# Nanobody edits against a SocA-like Panacea domain

Target, an antitoxin SocA-like Panacea domain-containing protein from Bacillota: MTASALEVAKWFIKNDLDNPRNKYDGNMKIQKLLYFAQLIHLALYGDVLFDDPILAYENGSVVEHVRQRYKNDNSEFVAEAKNANIVLTDEEQNTLILTAEIFGKLSASELSDLNHLHRGWREALERSKRNGFHYRENGVISMTSVKNHDLEKVKQMLKAHQSTKQINDNCEVINGTTFYYDPRELTITDEIISILESFRGTESAYSISLDENREIVIY

Starting nanobody (VHH): EVQLVESGGGLVQAGDSLRLSCTASGRTSSILNMAWFRQAPGKEREFVSVISKVLGITDYADSVRGRFSISADSAKNTVYLQMNSLKPEDTAVYYCAVTNLFDINLGRRRGYFNHWGQGTQVTVSS

The two are predicted to dock like this:
Amino acid sequence: MTASALEVAKWFIKNDLDNPRNKYDGNMKIQKLLYFAQLIHLALYGDVLFDDPILAYENGSVVEHVRQRYKNDNSEFVAEAKNANIVLTDEEQNTLILTAEIFGKLSASELSDLNHLHRGWREALERSKRNGFHYRENGVISMTSVKNHDLEKVKQMLKAHQSTKQINDNCEVINGTTFYYDPRELTITDEIISILESFRGTESAYSISLDENREIVIY
Amino acid sequence: EVQLVESGGGLVQAGDSLRLSCTASGRTSSILNMAWFRQAPGKEREFVSVISKVLGITDYADSVRGRFSISADSAKNTVYLQMNSLKPEDTAVYYCAVTNLFDINLGRRRGYFNHWGQGTQVTVSS
């Protein structure tokens, strides 16, 4: 199932990734995060994250109806995002978490600078220029051009992220859910893994411990 | 859904080599990491090796590093484990495992993998 760019933008807003939150800076950051999320999904899974066209503007990549919604209906859109129950596939969620980890702390300006290095953006921007005027609707970024010229850059960033990411020894990750524990009190066995595999919850993370009967408690 | 079939196990003598293979079918485009685990009688299932399908990055348990080599053939949706200089302590059922999650640094953890094969027996006599 392909998510919409609007749903992805709501996920970023819900996770406070549109910082600083204002009509210009927050919007510019959301647009760049949408662009990089799309490229990460292509690099990992070979499919687009969303079908919405991405346009090349001077300051980088833009999904126009998301830009307009954030600009014109900011308070309403932010409230909608914070209250949304956004349902994503495991693959979609994996892409968005990875996007947040790699790009989420970069400024909109830093993200724009990275976007400007991409050939797909440059080619689309050139197509939008005609007779001294800019026809933005002609500047759709080609996913074929991205696949041919820009995904290797994204793969290198993914590889660098993997080499520098620190793993917390006091957790297990099962089907995308994180379970924290105190290794002085609990040793992870195959039996415990099986219990966690059968657990059904709504949060991304939980804690586990042993009760007085030495049975697993998930909270 | 993903189905995994291991092959290549058997009985060998210490010092011999074996090559295990695991072929994935079904929704294979979702697979990002492929791994081998093993379980000796009476012991917990333990990590052997992992490979990132997209990035080609590999990792190994210390007990097999330098003796075992993991590789993948993406066109065939197959992962291999080349096992050289086999020892009696390598005797185990070897399981193939996959995940649709990206972070290979978690690839040592059994709970990270959400689809498993039925296993293939490797027995190394002294």

The site combined a largely hydrophobic helical patch (target L44, Y45, L98 and L158), a polar stretch from Q162 to N168, a strand around V173, and the acidic E91 and D190. The nanobody met it mainly through CDR3, with help from CDR1 and CDR2. Residues are numbered sequentially along each chain, without an antibody numbering scheme.

All structures and binding changes here were predicted by computer, and none was measured. Each mutant was built on the running best, initially the starting nanobody, and compared with it.

## 1. G111N

Binder G111 in CDR3 only grazed target E172 to N175 and I193. With G111N, the running best was predicted to remain the better binder, and the edit was dropped.

The mutant could not be placed on the target with confidence. Glycine may have allowed a close approach to the strand, or a backbone turn, that asparagine could not.

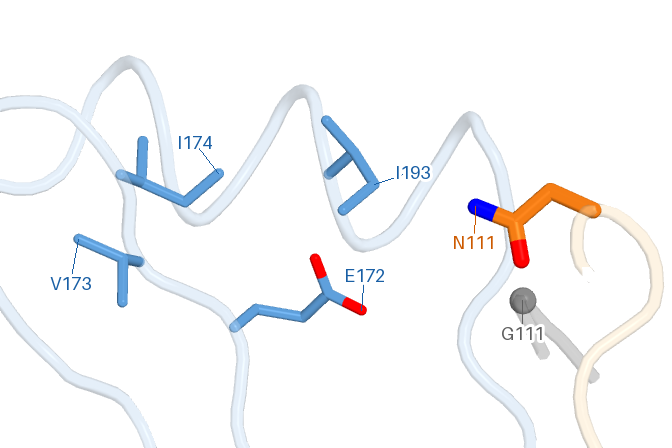
G111N beside target E172, V173, I174 and I193, with the old residue gray, the new one orange and the target's residues blue. Throughout, dashed lines are the polar contacts of just the one model drawn; the text counts only contacts that most of the models share.

## 2. R27F

Binder R27 in CDR1 formed a salt bridge with target E91. The model suggested that R27F left affinity lower than before.

F27 found no lasting partner. Binder L101 and R110 picked up contacts, but V54 left target L44 and D103 lost its hydrogen bond to target Q162. An uncharged ring was probably a poor substitute beside a carboxylate.

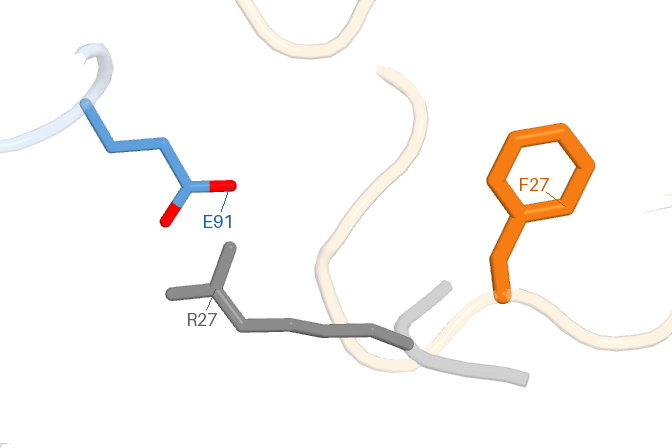
R27F with target E91.

## 3. L101H/R109F/N114D

In CDR3, L101 packed against target N94, and N114 brushed target N175. Binder R109 rested on target C171 and hydrogen-bonded to the backbone there and at N168. The mutant's predicted affinity sank far below the running best.

No reliable pose emerged. Phenylalanine has no side-chain donors to replace those of arginine, which may have mattered, but the three edits could not be separated.

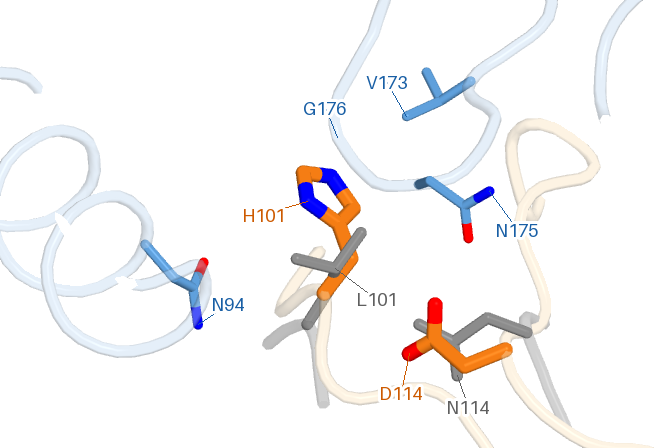
L101H and N114D near target N94, V173, N175 and G176, with the mutant laid onto the earlier pose.

## 4. S30A/V54A/F102L

S30 in CDR1 lay at the fringe of target Y45 and E91, and V54 in CDR2 leaned on target L44 and K155. F102 in CDR3 sat among target L44, L98, L158 and Q162. Under this mutant, the modelled interaction was disfavoured.

Its placement was uncertain. Shrinking two side chains that shared target L44 may have left the hydrophobic patch underfilled, though neither edit was tried alone.

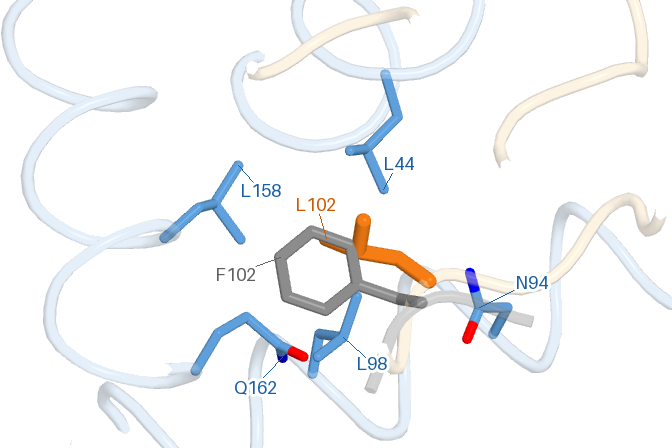
F102L among target L44, N94, L98, L158 and Q162.

## 5. L101I

Binder L101, next to F102 in CDR3, packed against target N94. Changing it to isoleucine weakened predicted affinity.

I101 still touched N94, and the backbone of binder F102 gained a hydrogen bond to that residue. However, binder D103 lost its bond to target Q162. Isoleucine branches closer to the backbone than leucine, which may have nudged the loop.

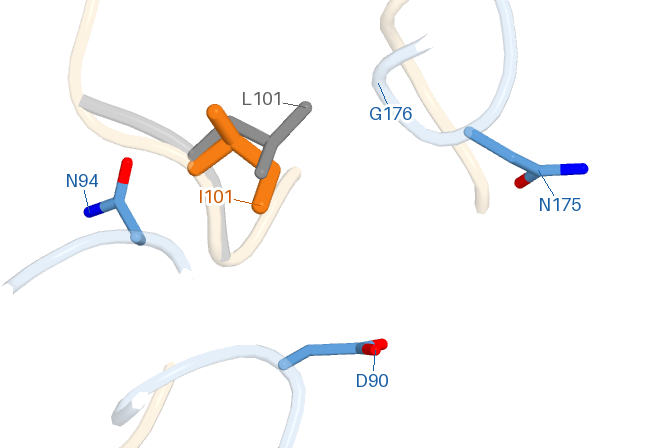
L101I with target D90, N94, N175 and G176.

## 6. L101V

The same binder leucine, resting on target N94, became the smaller valine. L101V came out as a loser for predicted binding.

V101 packed against target N175 instead. As with isoleucine, binder F102 gained a backbone bond to target N94 while D103 lost its bond to target Q162. The shared pattern suggested that β-branching suited this loop conformation poorly.

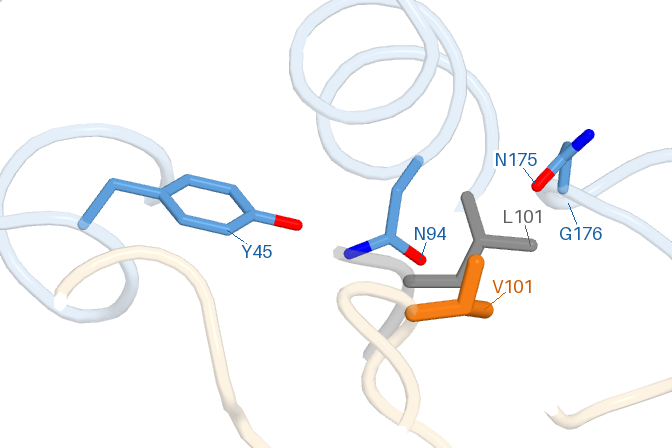
L101V with target Y45, N94, N175 and G176.

## 7. S30G/L55A/F102N

Binder S30 made only glancing contact with target Y45 and E91. L55 in CDR2 lay along target K155, L158 and K159, and F102 covered the hydrophobic patch. The running best was predicted to be by far the better binder.

The mutant had no dependable pose. It trimmed two hydrophobic side chains that met target L158 and put a polar amide among leucines. That was a plausible cause, although no single edit could be blamed.

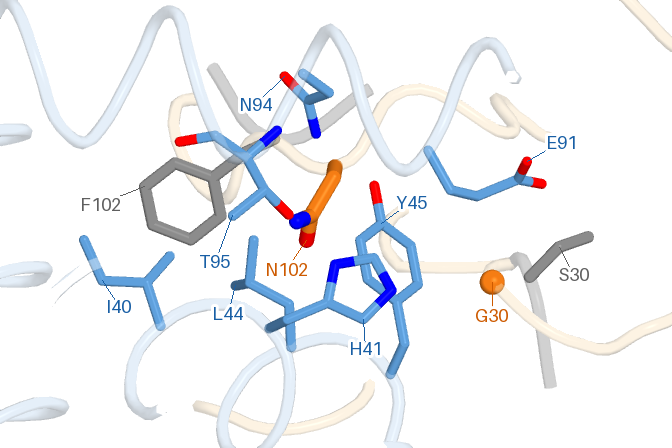
F102N and S30G near target L44, Y45, E91 and N94, with the mutant laid onto the earlier pose.

## 8. D103Y/I104R/N114S

In CDR3, D103 hydrogen-bonded to target Q162 and formed a salt bridge with target K165. Binder I104 and N114 only skimmed target Q162 and N175, respectively. The model suggested that this mutant left affinity higher than before, and it became the running best, carrying all three edits forward.

The pose shifted. Y103 packed against target V173 and made a backbone hydrogen bond with target Q162. R104 lay against target H161 and Q166 and formed a salt bridge with D169, while S114 had no consistent contact. Binder L106 also reached target Q162, although N105 lost its bond there. The larger side chains may have offered more packing surface, but this mutant alone could not assign the credit.

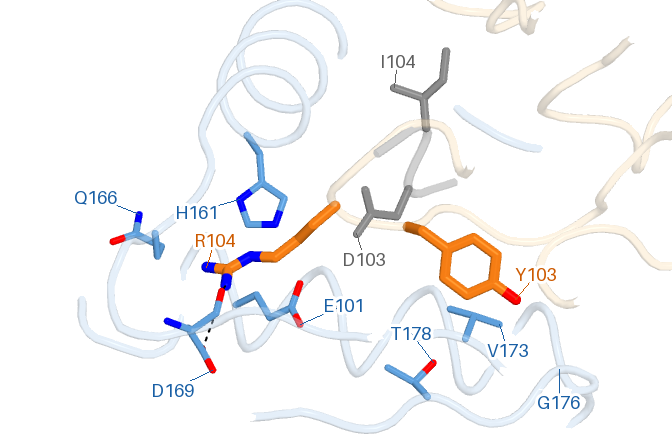
I104R and D103Y near target E101, H161, Q166, D169 and V173, with the old binder laid onto the new pose.

## 9. R104I

Binder R104, which touched target H161 and Q166 and paired with D169, reverted to isoleucine. Predicted affinity rose above the running best. The mutant took its place, keeping D103Y/N114S.

The pose moved again. I104 packed against target Q162 and formed a backbone-to-backbone hydrogen bond with it. Binder N33 also bonded to Q162, S30 met target E91, and framework E44 bonded to the backbone of target D190. Binder N100 gave up its bonds to target Y45 and E91.

The arginine's salt bridge was evidently dispensable. With tyrosine next door, the more compact isoleucine may have let CDR3 settle around target Q162.

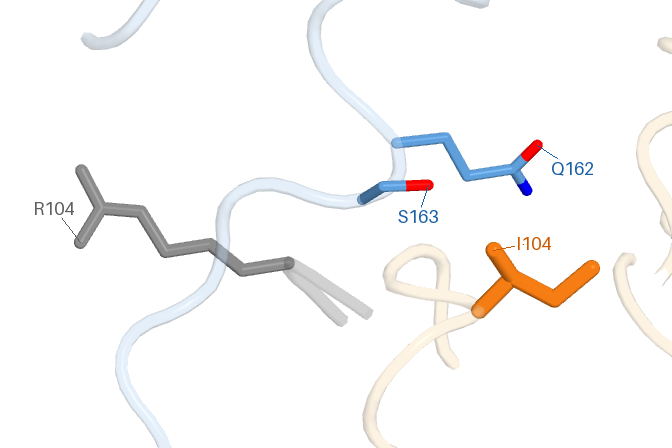
R104I with target Q162 and S163, with the old binder laid onto the new pose.

## 10. Y103D/R108Y/F113Y

Binder Y103 now hydrogen-bonded to target E101 and H161 and packed against H161, Q162 and K165. R108 and F113, also in CDR3, had no persistent target contacts. The modelled interaction was disfavoured under this mutant.

D103 bonded to target Q162 and touched K165, while Y108 and Y113 only brushed target I167 and N175. Binder V54 and I57 gained packing, but N33 and S52 lost their bonds to target Q162. Removing the ring at 103 may have loosened that network, though the other edits could have contributed.

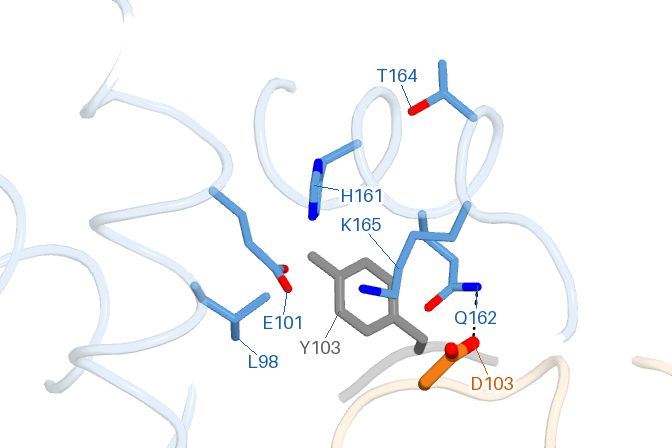
Y103D with target L98, E101, H161, Q162, T164 and K165.

## 11. R108Y

Binder R108, which had no regular partner on the target, was changed alone. R108Y weakened predicted affinity.

Y108 found no partner either. Elsewhere, binder E44 came away from target D190, and binder R110 lost its salt bridge with target E197. No direct contact explained this, so an indirect effect on loop shape or charge was possible.

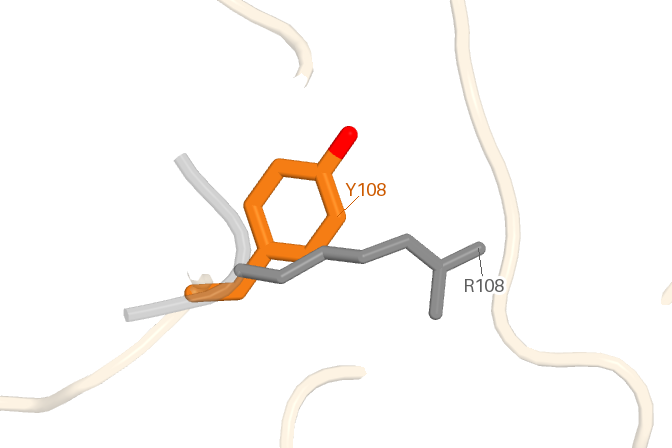
R108Y, with no target residue close enough to be drawn.

## 12. Y103D/R109K/G111N

Binder Y103 spanned target E101, H161, Q162 and K165. R109 hydrogen-bonded to the backbone of target N168, and G111 lightly touched target V173 and I174. The combination was a heavy loser for predicted binding.

No trustworthy pose was found. G111N had already fared poorly alone, so the result said little about whether lysine could replace arginine at 109.

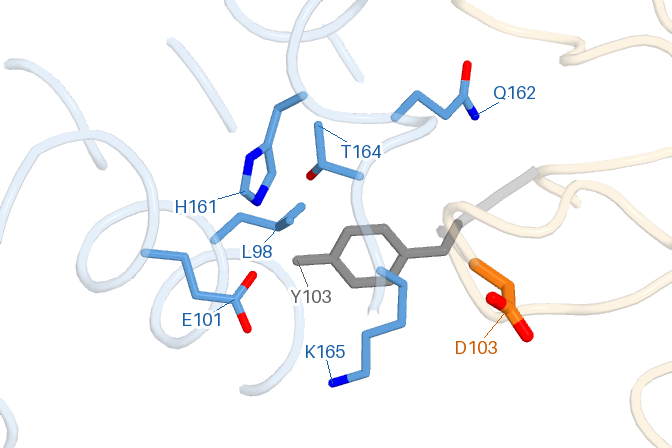
Y103D near target E101, H161, Q162 and K165, with the mutant laid onto the earlier pose.

## 13. Y103D

Binder Y103, with its bonds to target E101 and H161 and its packing along H161, Q162 and K165, reverted to aspartate alone. The running best was predicted to remain much the better binder.

D103 restored the salt bridge with target K165, and binder N100 and L101 recovered their starting contacts. Binder N33 lost target Q162, and E44 lost target D190.

This mutant differed from the start only by N114S, which pointed to tyrosine as the main source of the earlier gain. Its ring and hydroxyl probably supplied packing and reach that the short aspartate lacked. Why the same reversion cost less alongside R108Y/F113Y was unclear.

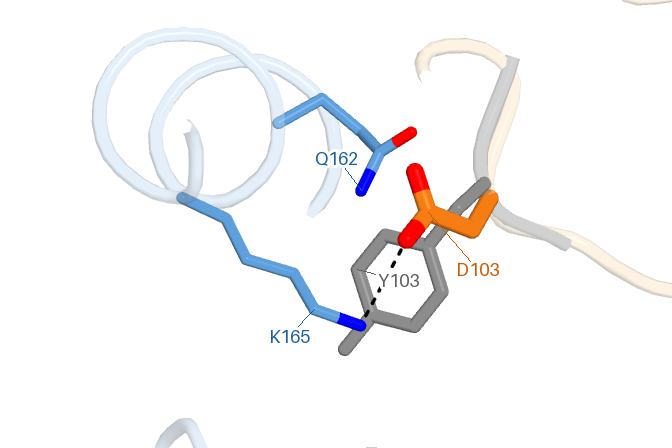
Y103D with target Q162 and K165, with the old binder laid onto the new pose.

## 14. S52D/R109G/R110Y

S52 in CDR2 hydrogen-bonded to target Q162, and R109 in CDR3 to the backbone of target N168. Binder R110 formed salt bridges with target D190 and E197 and packed against I193. The model suggested that this mutant left affinity far lower than before.

It could not be positioned confidently. Removing two positive charges and adding a negative one probably suited the acidic part of the site badly, but the edits were not tested separately.

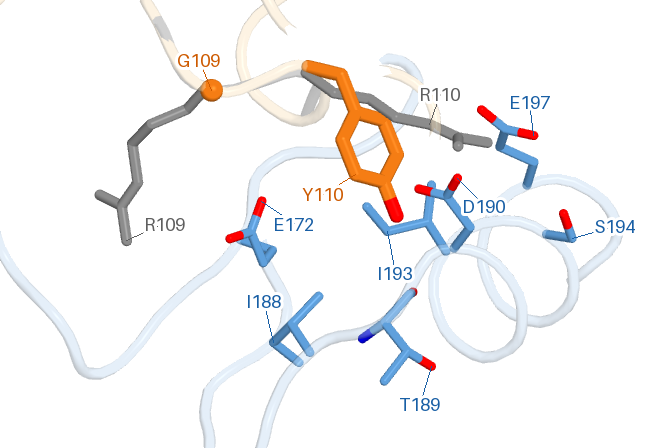
R109G and R110Y near target E172, D190, I193 and E197, with the mutant laid onto the earlier pose.

## What the target wanted

The best design overall was mutant 9, which differed from the start by D103Y/N114S: EVQLVESGGGLVQAGDSLRLSCTASGRTSSILNMAWFRQAPGKEREFVSVISKVLGITDYADSVRGRFSISADSAKNTVYLQMNSLKPEDTAVYYCAVTNLFYINLGRRRGYFSHWGQGTQVTVSS

It was predicted to bind far better than the start, with moderate confidence in its interface.

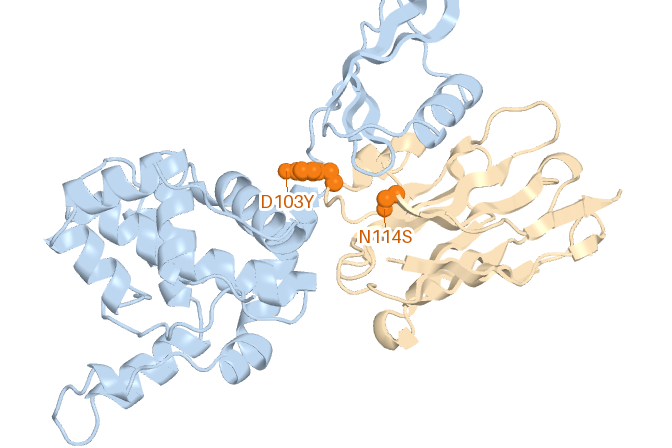
The final complex, with the target pale blue, the binder pale orange and the side chains that differ from the start as orange spheres.

The predictions favoured an interface centred on target Q162, which met binder N33, S52 and CDR3 residues 102 to 104. The clearest preference was for tyrosine over aspartate at binder 103, where it packed along target H161 to K165 and bonded to E101 and H161. Beside it, isoleucine was preferred to arginine at 104.

Bulky hydrophobic side chains at binder 32, 55 and 102 covered the patch of target L44, Y45, L98 and L158. Binder R109 bonded to the backbone of target N168, and R110 paired with target D190 and E197. Support for keeping these residues came from contacts and combined edits only.

The predictions argued against phenylalanine at binder 27, β-branched residues at 101 and asparagine at 111, each tested alone on the starting design, and against tyrosine at 108 in the final one. Salt bridges were an unreliable guide, since the favoured design did without those available at 103 and 104.